# A Three-Helix Question: Editing a Minibinder Against a DUF2019 Domain

Let's begin with the surface the binder has to cover. The target is a DUF2019 domain-containing protein from Bacteroides, and the patch in question is almost entirely helical. Its middle is greasy, its flank offers polar side chains, and its far edge is crowded with positive charge.

Target sequence: METLEKIKVDFEKFAIEQSCAFAEGEGKKTNRFHKKIQLLHKQAKELDCINVFESFLDNKNENVMLWASIFCLEISPKLAWKNLVNLSHSSEPIISLSAKATLDSLRKGR

The binder is a minibinder of 74 residues, built from helices.

Starting design: SNDAAEAGKTWFGQKANQLASLFKKLQREGIDEAKAKEIEEGLEKLKKAVEQADHKKAKEMFEKLDKMVDEAQQ

The two are predicted to dock like this:
């Protein structure tokens, strides 16, 4: 499996598994996937391939879409912003809060 | 100790900081004093639970506080 394809496969897997771990009350596991997802982001930046996450901007899983939108804010700002607005209305409190906080940070950080 | 940089290294710490940030926005926009005190007390309990790695408690506090913050924004 090529490095870029492995980053994509692992990213989706880890983001889905993180949402499941949180829902099940598995806090150490939730934190572990947070670190793993951040490491994939760092790896993609080092390889100059942040664009691998763009394919997840329309993913059906809200946690996958949330992470992808955050990672793609600089390279796909309009679509990432639109996704964050939609996610801010999610019925999942953690998704809604995360999107609202990200949008608030962007407005303050101009 | 839980400074902002260290809290941001974990998922729970990051979410606690995000909730605290949204609460500060609500305070600037005006919020009932009794509601503000309730949220502040809940945020302190959440931060302590995160610091102690009591993640079940942290999840419960986070979800409760998120509802109170959402209601205050309406």
């Amino acid at each position: 499996m090529e490095t870029l394809e492995k980053i994509k496969v692992d990213f989706e897997k880890f983001a889905i598994e993180q949402s499941c771990a949180f829902a099940e009350g598995e806090g150490k596991k939730t934190n572990r996937f947070h670190k793993k997802i951040q490491l994939l982001h760092k790896q993609a930046k080092e390889l100059d391939c942040i664009n691998v996450f763009e394919s997840f901007l329309d993913n059906k899983n809200e946690n996958v879409m949330l992470w992808a939108s955050i990672f793609c804010l600089e390279i796909s700002p309009k679509l990432a912003w639109k996704n964050l607005v939609n996610l801010s209305h999610s019925s999942e409190p953690i998704i809604s809060l995360s999107a609202k906080a990200t949008l608030d940070s962007l407005r303050k950080g101009r | 100790s839980n400074d902002a940089a260290e809290a941001g290294k974990t998922w729970f710490g990051q979410k606690a900081n995000q909730l605290a940030s949204l609460f500060k926005k609500l305070q600037r926009e005006g919020i009932d004093e009794a509601k503000a005190k309730e949220i502040e007390e809940g945020l302190e309990k959440l931060k302590k639970a995160v610091e102690q790695a009591d993640h079940k408690k942290a999840k419960e506090m986070f979800e409760k506080l998120d509802k109170m913050v959402d209601e205050a924004q309406q």

On the target, Phe22, Ile94 and Leu97 supply much of the nonpolar surface. Asn31 and His34 are polar neighbors, and Lys100, Arg107 and Lys108 bring the positive charge, with Asp104 among them. The binder meets this patch with helix 2 and helix 4, plus Thr10 in the loop just before helix 2.

One caution applies throughout: structures and outcomes alike are computed, not measured, so any predicted effect on binding could be mistaken.

Each candidate below is compared with the running best, which at first is the starting design.

## 1. p.Ala58Val

We start with a residue that doesn't touch the target. The binder's Ala58 sits on helix 4, next door to Lys59, which does. The edit makes this small side chain bulkier.

The candidate underperforms the running best in silico, and by a wide margin. The starting design stays.

Val58 makes no steady contact with the target either. Elsewhere, Phe12 loses its backbone hydrogen bond to target Asn31, while Leu22, Glu63 and Asp66 pick up new contacts. The extra bulk may disturb how the binder's helices sit, but the contacts alone don't account for so large a drop.

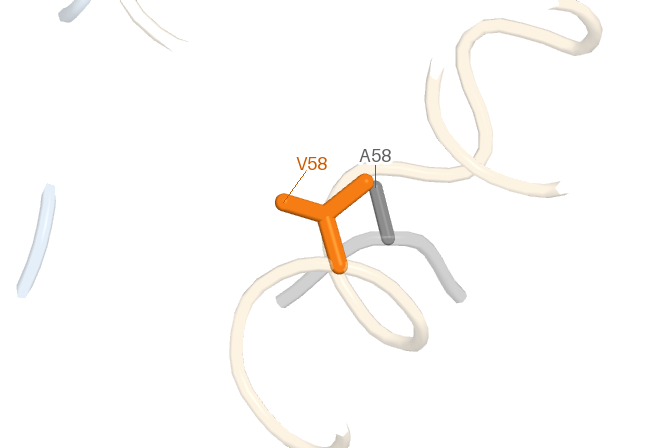
Close-up of p.Ala58Val, with the old side chain in gray and the new one in orange; target residues are shown in blue in these close-ups, but none is near enough to be drawn here. The close-ups each come from a single predicted structure, whose polar contacts are dashed; the description keeps to bonds found in a majority of the models.

## 2. p.Trp11Gly

Now a residue in the thick of things. Trp11, on helix 2 of the binder, lies against target Gln18, Phe22, Thr30, His34 and Ile94, and its backbone hydrogen-bonds to Asn31. The edit removes the whole side chain.

Predicted affinity is far lower, and the running best is unchanged.

With Gly11, the model no longer settles on a placement it trusts. The likely reason is size: glycine has no side chain to fill the space that tryptophan occupies among five target residues.

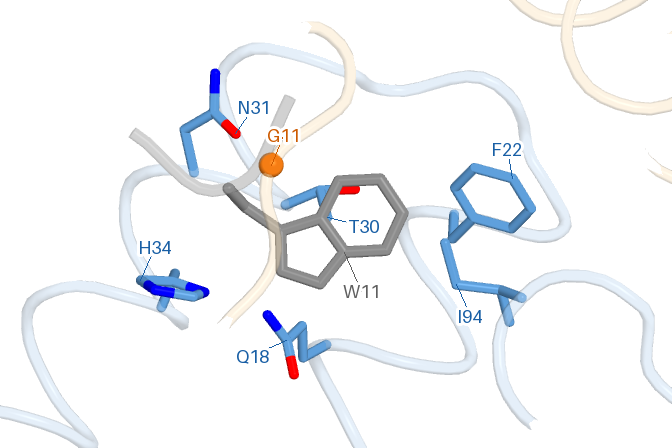
Close-up of p.Trp11Gly, with target Gln18, Phe22, Thr30, Asn31, His34 and Ile94.

## 3. p.Gln14Ile

Gln14 is also on helix 2, but at the margin, where it only grazes target His34. The edit trades a polar side chain for a branched, nonpolar one.

The modelled interaction is about as strong as before. With nothing gained, the edit is not carried forward.

Ile14 grazes His34 just as glutamine did. A side chain with so little contact probably has little say, whether polar or not.

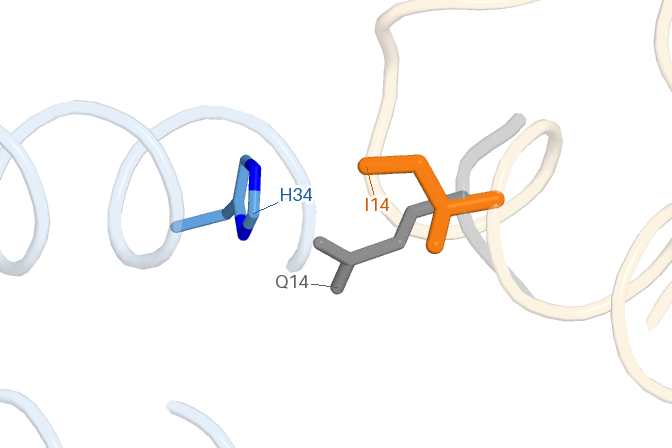
Close-up of p.Gln14Ile, with target His34.

## 4. p.Phe12Tyr

Phe12 follows Trp11 on helix 2. Its ring rests on target Phe22, Gly27, Thr30 and Asn31, and its backbone hydrogen-bonds to Asn31. The edit keeps the ring and adds a hydroxyl group.

In silico, this candidate falls far behind the running best, which stays as it was.

The model finds no reliable placement for the binder once Tyr12 is in. The hydroxyl is both extra size and extra polarity, and the likely inference is that this site has no room or no partner for it.

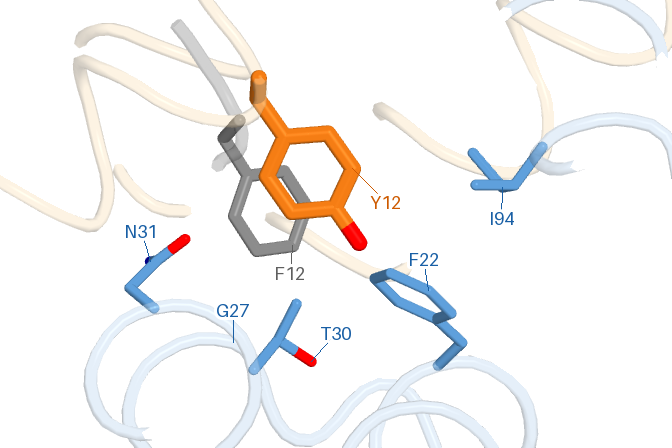
Close-up of p.Phe12Tyr, with target Phe22, Gly27, Thr30, Asn31 and Ile94.

## 5. p.Lys15Glu

Lys15 does two jobs from helix 2: it lies along target Ile94 and hydrogen-bonds to Ser98. The edit reverses the charge and shortens the side chain.

The modelled interaction becomes much weaker. We keep the starting design.

Glu15 leaves the model without a dependable pose. Lysine's longer chain may be what lets it serve both a nonpolar and a polar neighbor, though this one edit can't separate length from charge.

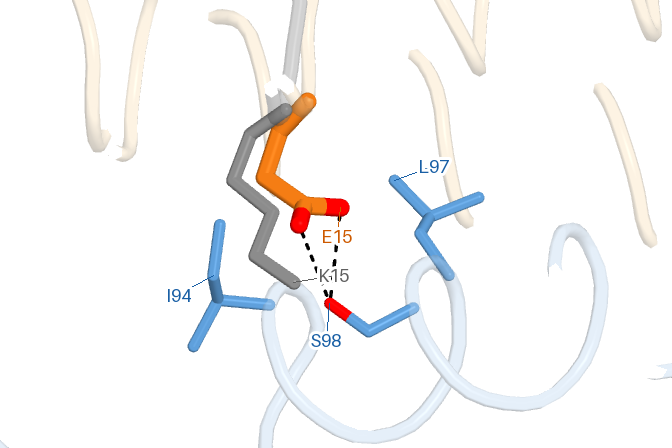
Close-up of p.Lys15Glu, with target Ile94, Leu97 and Ser98.

## 6. p.Phe12Leu

Back to position 12, where Phe12 covers target Phe22, Gly27, Thr30 and Asn31. This time the edit stays nonpolar but gives up the aromatic ring.

Predicted affinity is again far lower, and the running best holds.

As with tyrosine, no trustworthy placement emerges for Leu12. Greasiness by itself seems not to be enough here; the flat aromatic ring probably matters too.

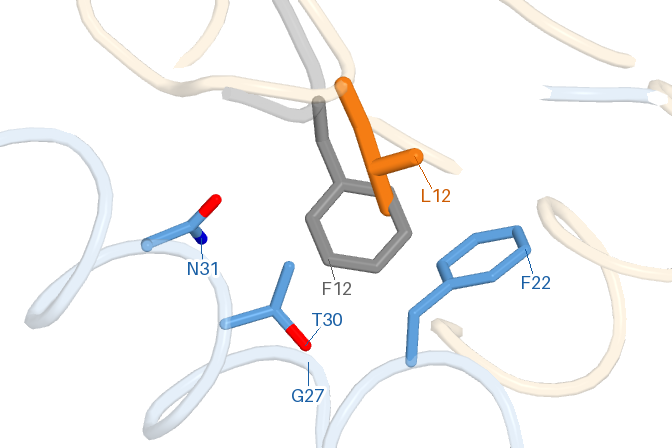
Close-up of p.Phe12Leu, with target Phe22, Gly27, Thr30 and Asn31.

## 7. p.Thr10Leu

Thr10 sits in the loop that leads into helix 2, and it rests against target Asn31. The edit replaces a small, partly polar side chain with a larger, nonpolar one.

This candidate underperforms in silico by a large margin, so nothing is carried forward.

The model can't place the binder with any assurance when Leu10 is present. Leucine is bulkier than threonine and has no polar group to offer Asn31, and either could be the cause.

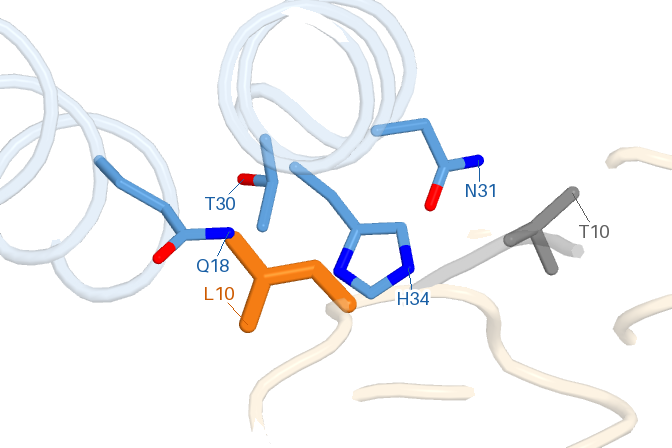
Close-up of p.Thr10Leu, the variant laid onto the earlier design's pose, with target Gln18, Thr30, Asn31 and His34.

## 8. p.Phe12His

Position 12 once more, and the same four target neighbors: Phe22, Gly27, Thr30 and Asn31. Histidine keeps an aromatic ring, but a smaller and more polar one.

Predicted affinity is lower, clearly so, though the drop is less severe than with tyrosine or leucine. The running best remains.

Here the model does give a pose. His12 keeps Gly27, Thr30 and the backbone hydrogen bond, and its side chain adds a hydrogen bond to Asn31, but the contact with Phe22 is gone. Leu22, Glu63 and Asp66 gain contacts elsewhere. A polar ring is probably a poor substitute beside a nonpolar phenylalanine, even with a new hydrogen bond.

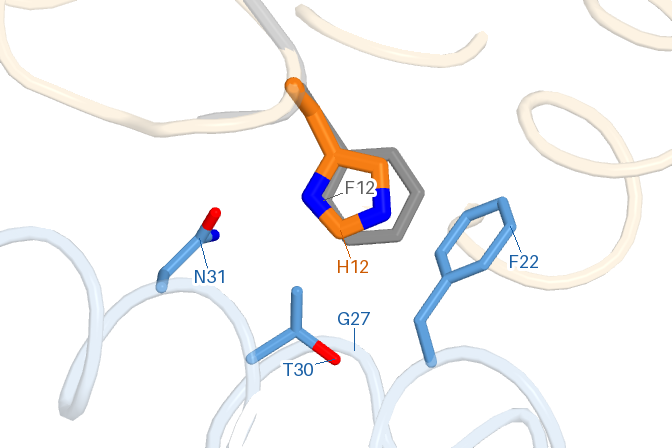
Close-up of p.Phe12His, with target Phe22, Gly27, Thr30 and Asn31.

## 9. p.Gln73Leu

Gln73 is near the end of helix 4, just brushing target Lys100. The edit makes it nonpolar.

The modelled interaction is weaker, plainly but not drastically, and the starting design stays in place.

Leu73 has no steady contact with the target, while Trp11 now reaches Asn31 and Glu63 reaches Pro93. Leucine has nothing polar to offer a lysine, but so faint a lost contact explains the result only in part.

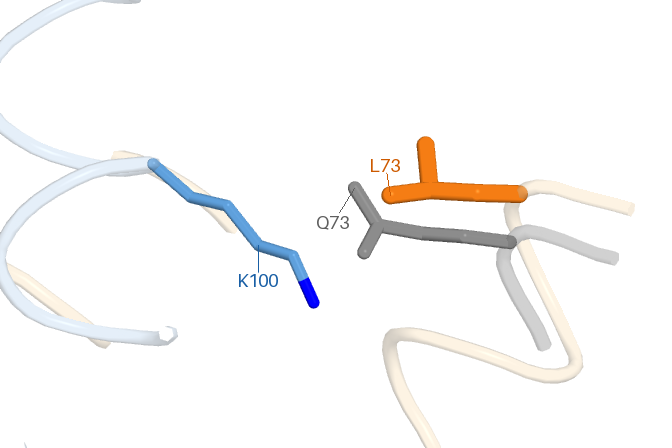
Close-up of p.Gln73Leu, with target Lys100.

## 10. p.Lys59Phe

Lys59, on helix 4, lies over target Phe22 and Ala23. On paper, an aromatic ring might look at home next to Phe22, and that is the edit.

In silico, the candidate does far worse than the running best, which we keep.

Phe59 costs the model its confident placement. Phenylalanine is bulky and lacks lysine's charged, flexible end, so a nonpolar neighbor is probably not the whole story at this position.

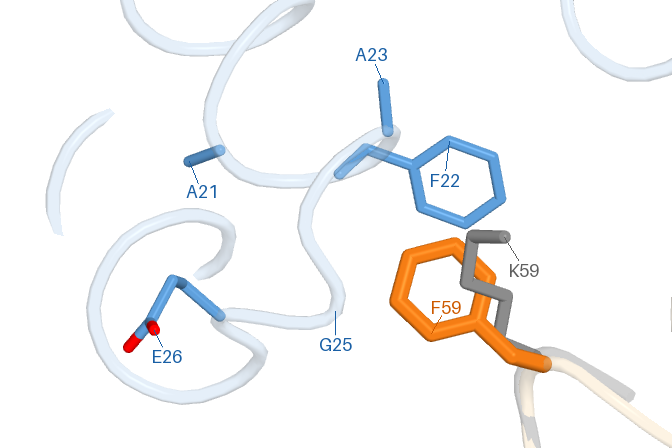
Close-up of p.Lys59Phe, the variant laid onto the earlier design's pose, with target Ala21, Phe22, Ala23, Gly25 and Glu26.

## 11. p.Gln18Arg

The binder's Gln18 (not to be confused with the target's own Gln18) sits midway along helix 2, against target Ala101. The edit brings in a longer side chain with a positive charge.

Predicted affinity is far lower. The running best doesn't move.

Once Arg18 is in, the model has no placement it can stand behind. Target Lys100 is close by, so repulsion between like charges is a reasonable suspect, with the added length a second one.

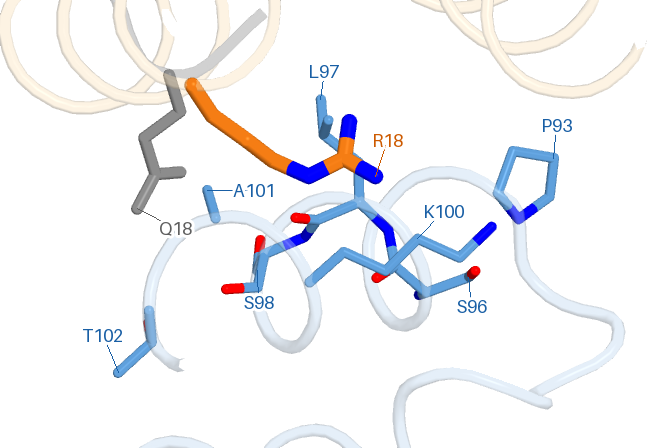
Close-up of p.Gln18Arg, the variant laid onto the earlier design's pose, with target Pro93, Ser96, Leu97, Ser98, Lys100, Ala101 and Thr102.

## 12. p.Glu63Arg

Glu63 is on helix 4 and has no steady contact with the target. The edit flips its charge and lengthens it.

The predicted affinity is level with that of the running best, so the edit is left behind.

Arg63 does touch target Pro93, Leu22 gains Asp104, and Asp66 forms a salt bridge with Lys100. None of this shifts the prediction, perhaps because position 63 is at the fringe. New contacts are not automatically a gain.

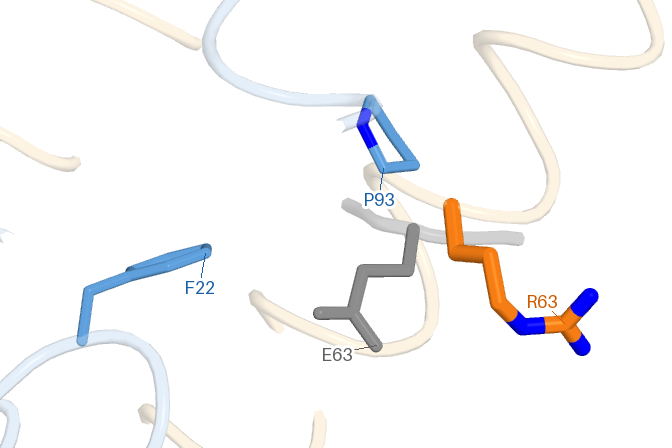
Close-up of p.Glu63Arg, with target Phe22 and Pro93.

## 13. p.Asp66Ser

Asp66, one helical turn from Phe62, rests on target Pro93. The edit removes a negative charge and leaves a small, polar side chain.

The candidate outperforms the running best in silico. It becomes the new running best, and Ser66 is carried forward.

Ser66 itself only skims Pro93 and Leu97, while Leu22 gains contact with Asp104. The likely benefit is in what has left: a charge facing nonpolar neighbors is poorly matched, and serine is neutral.

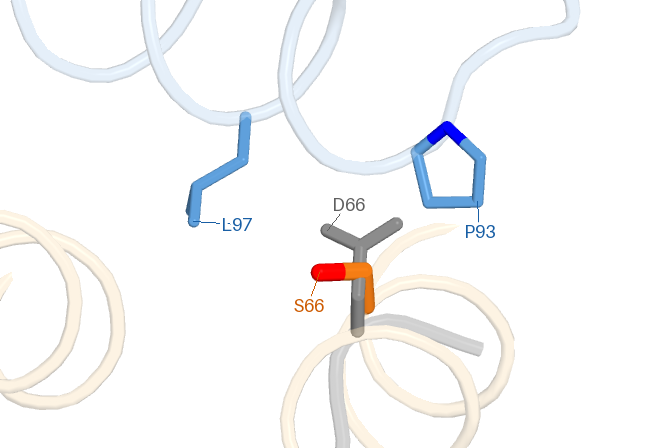
Close-up of p.Asp66Ser, with target Pro93 and Leu97.

## 14. p.Phe62Trp

We now build on the design with Ser66. There, Phe62 on helix 4 makes only a light contact with target Ile94. The edit swaps one aromatic side chain for a larger one.

The modelled interaction gets stronger again. Trp62 joins Ser66 in the running best.

Trp62 covers Pro93, Ile94 and Leu97. There is some reshuffling: Phe12 gains Asn31 but loses Thr30, Gln14 gains His34, Leu19 loses Leu97 and Leu22 loses Asp104. The simplest inference is that a bigger aromatic surface suits this nonpolar patch.

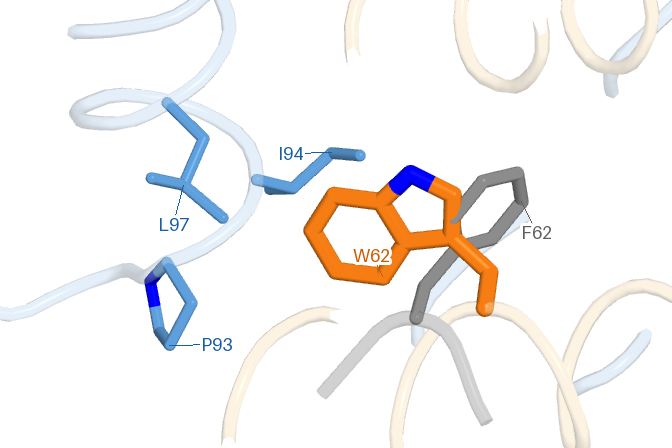
Close-up of p.Phe62Trp, with target Pro93, Ile94 and Leu97.

## 15. p.Phe12Leu, on the updated design

The same edit as before meets a new background. With Ser66 and Trp62 in place, Phe12 lies on target Phe22, Gly27 and Asn31 and keeps its backbone hydrogen bond to Asn31.

Predicted affinity is far lower here too, and the running best stays.

Leu12 merely skims Phe22 and Asn31, and the backbone hydrogen bond is lost. Gln14 also lets go of His34, and His55 loses a hydrogen bond to Asn31. The aromatic ring still appears to be needed, even with Trp62 present.

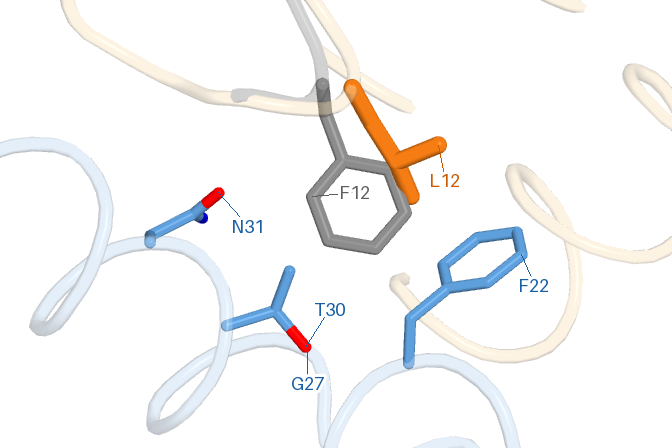
Close-up of p.Phe12Leu on the updated design, with target Phe22, Gly27, Thr30 and Asn31.

## 16. p.Lys45Gln

Next comes helix 3, which has not featured so far. Lys45 makes no steady contact with the target. The edit keeps it polar and removes the charge.

In silico, the candidate and the running best are nearly indistinguishable. The edit is not kept.

Gln45 doesn't reach the target either, though Phe12 regains Thr30. Distance from the interface is probably why the charge hardly counts.

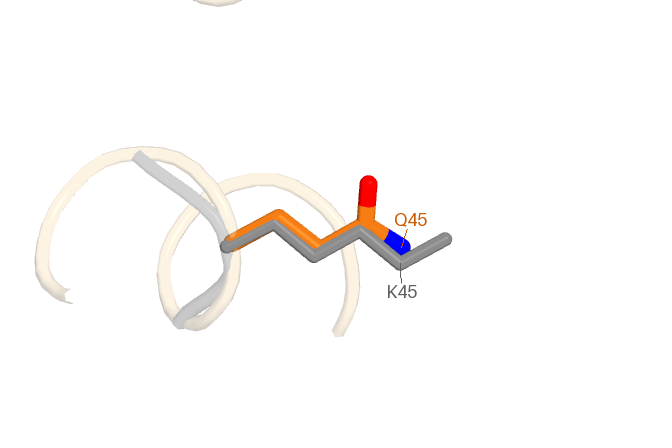
Close-up of p.Lys45Gln, with no target residue near enough to be drawn.

## 17. p.Lys48Gln

Lys48 lies a little further along, and it too has no steady contact with the target. The edit is the same kind: charge out, polarity kept.

The modelled interaction holds steady, neither stronger nor weaker to any degree that matters, and the running best is retained.

Gln48 stays clear of the target, and no other contacts change. Again, a residue this remote likely has little influence.

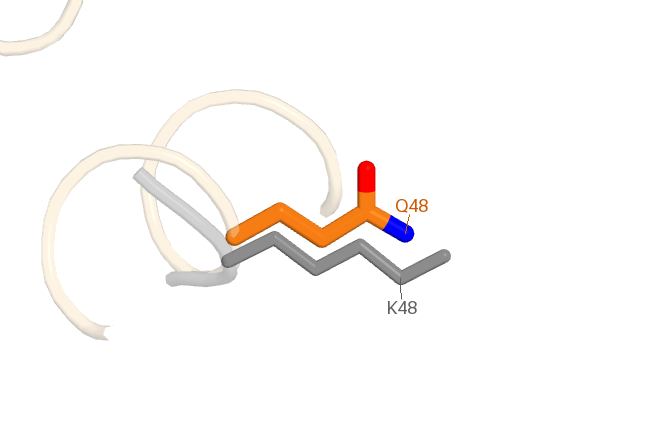
Close-up of p.Lys48Gln, with no target residue near enough to be drawn.

## 18. p.Glu41Ala

Glu41 is on helix 3 as well, away from the target. Here the edit removes a negative charge and most of the side chain.

Predicted affinity is much the same, so the running best stands.

Ala41 makes no contact with the target, and Gln14 loses its touch on His34. That loss seems to cost little, which agrees with the earlier result for Gln14.

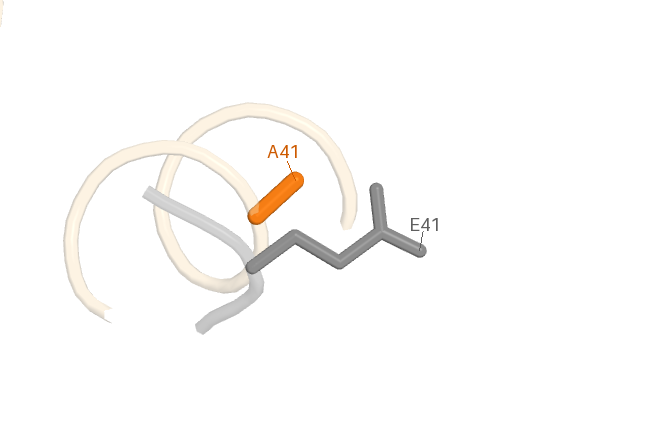
Close-up of p.Glu41Ala, with no target residue near enough to be drawn.

## The overall best

The best design carries two edits, p.Asp66Ser + p.Phe62Trp, and is predicted to bind far more strongly than the starting design.

Final design: SNDAAEAGKTWFGQKANQLASLFKKLQREGIDEAKAKEIEEGLEKLKKAVEQADHKKAKEMWEKLSKMVDEAQQ

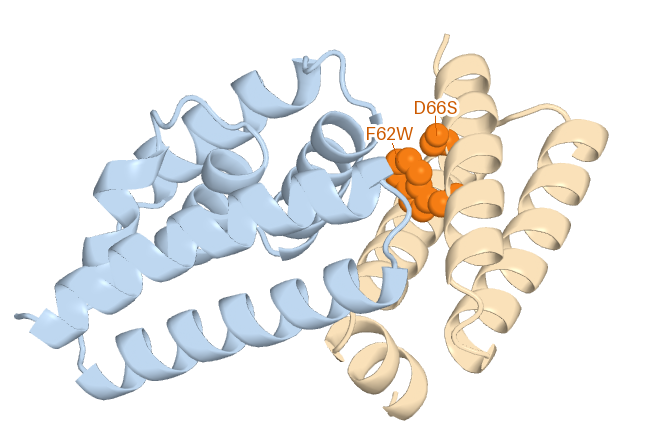
The whole final complex, with the target in pale blue, the binder in pale orange, and the side chains that differ from the start as orange spheres.

## What this target wants from a binder

The predictions favor large aromatic side chains over the nonpolar patch. At position 12, phenylalanine is preferred to tyrosine, histidine and leucine, so the ring should be nonpolar as well as aromatic. Position 11 needs a substantial side chain; only glycine was tried against tryptophan, so other large residues remain open. At position 62, tryptophan is favored over phenylalanine, where it can cover Pro93, Ile94 and Leu97.

Position 66 does better with a small, neutral serine than with aspartate, at least in the design where the two were compared.

Some polar positions also matter. The predictions favor keeping Thr10 by Asn31, Lys15 by Ile94 and Ser98, Gln18 by Ala101, and Lys59 by Phe22 and Ala23. Each was tested with a single replacement, so the safe lesson is narrow: avoid leucine at 10, glutamate at 15, arginine at 18 and phenylalanine at 59. Near the target's lysines and arginines, added positive charge deserves suspicion.

Positions 14, 41, 45, 48 and 63 tolerate the edits tried, so they offer freedom but little predicted gain. Distance from the target is no guarantee, though: valine at 58 and leucine at 73 both lower the predicted affinity, for reasons the contacts don't fully show.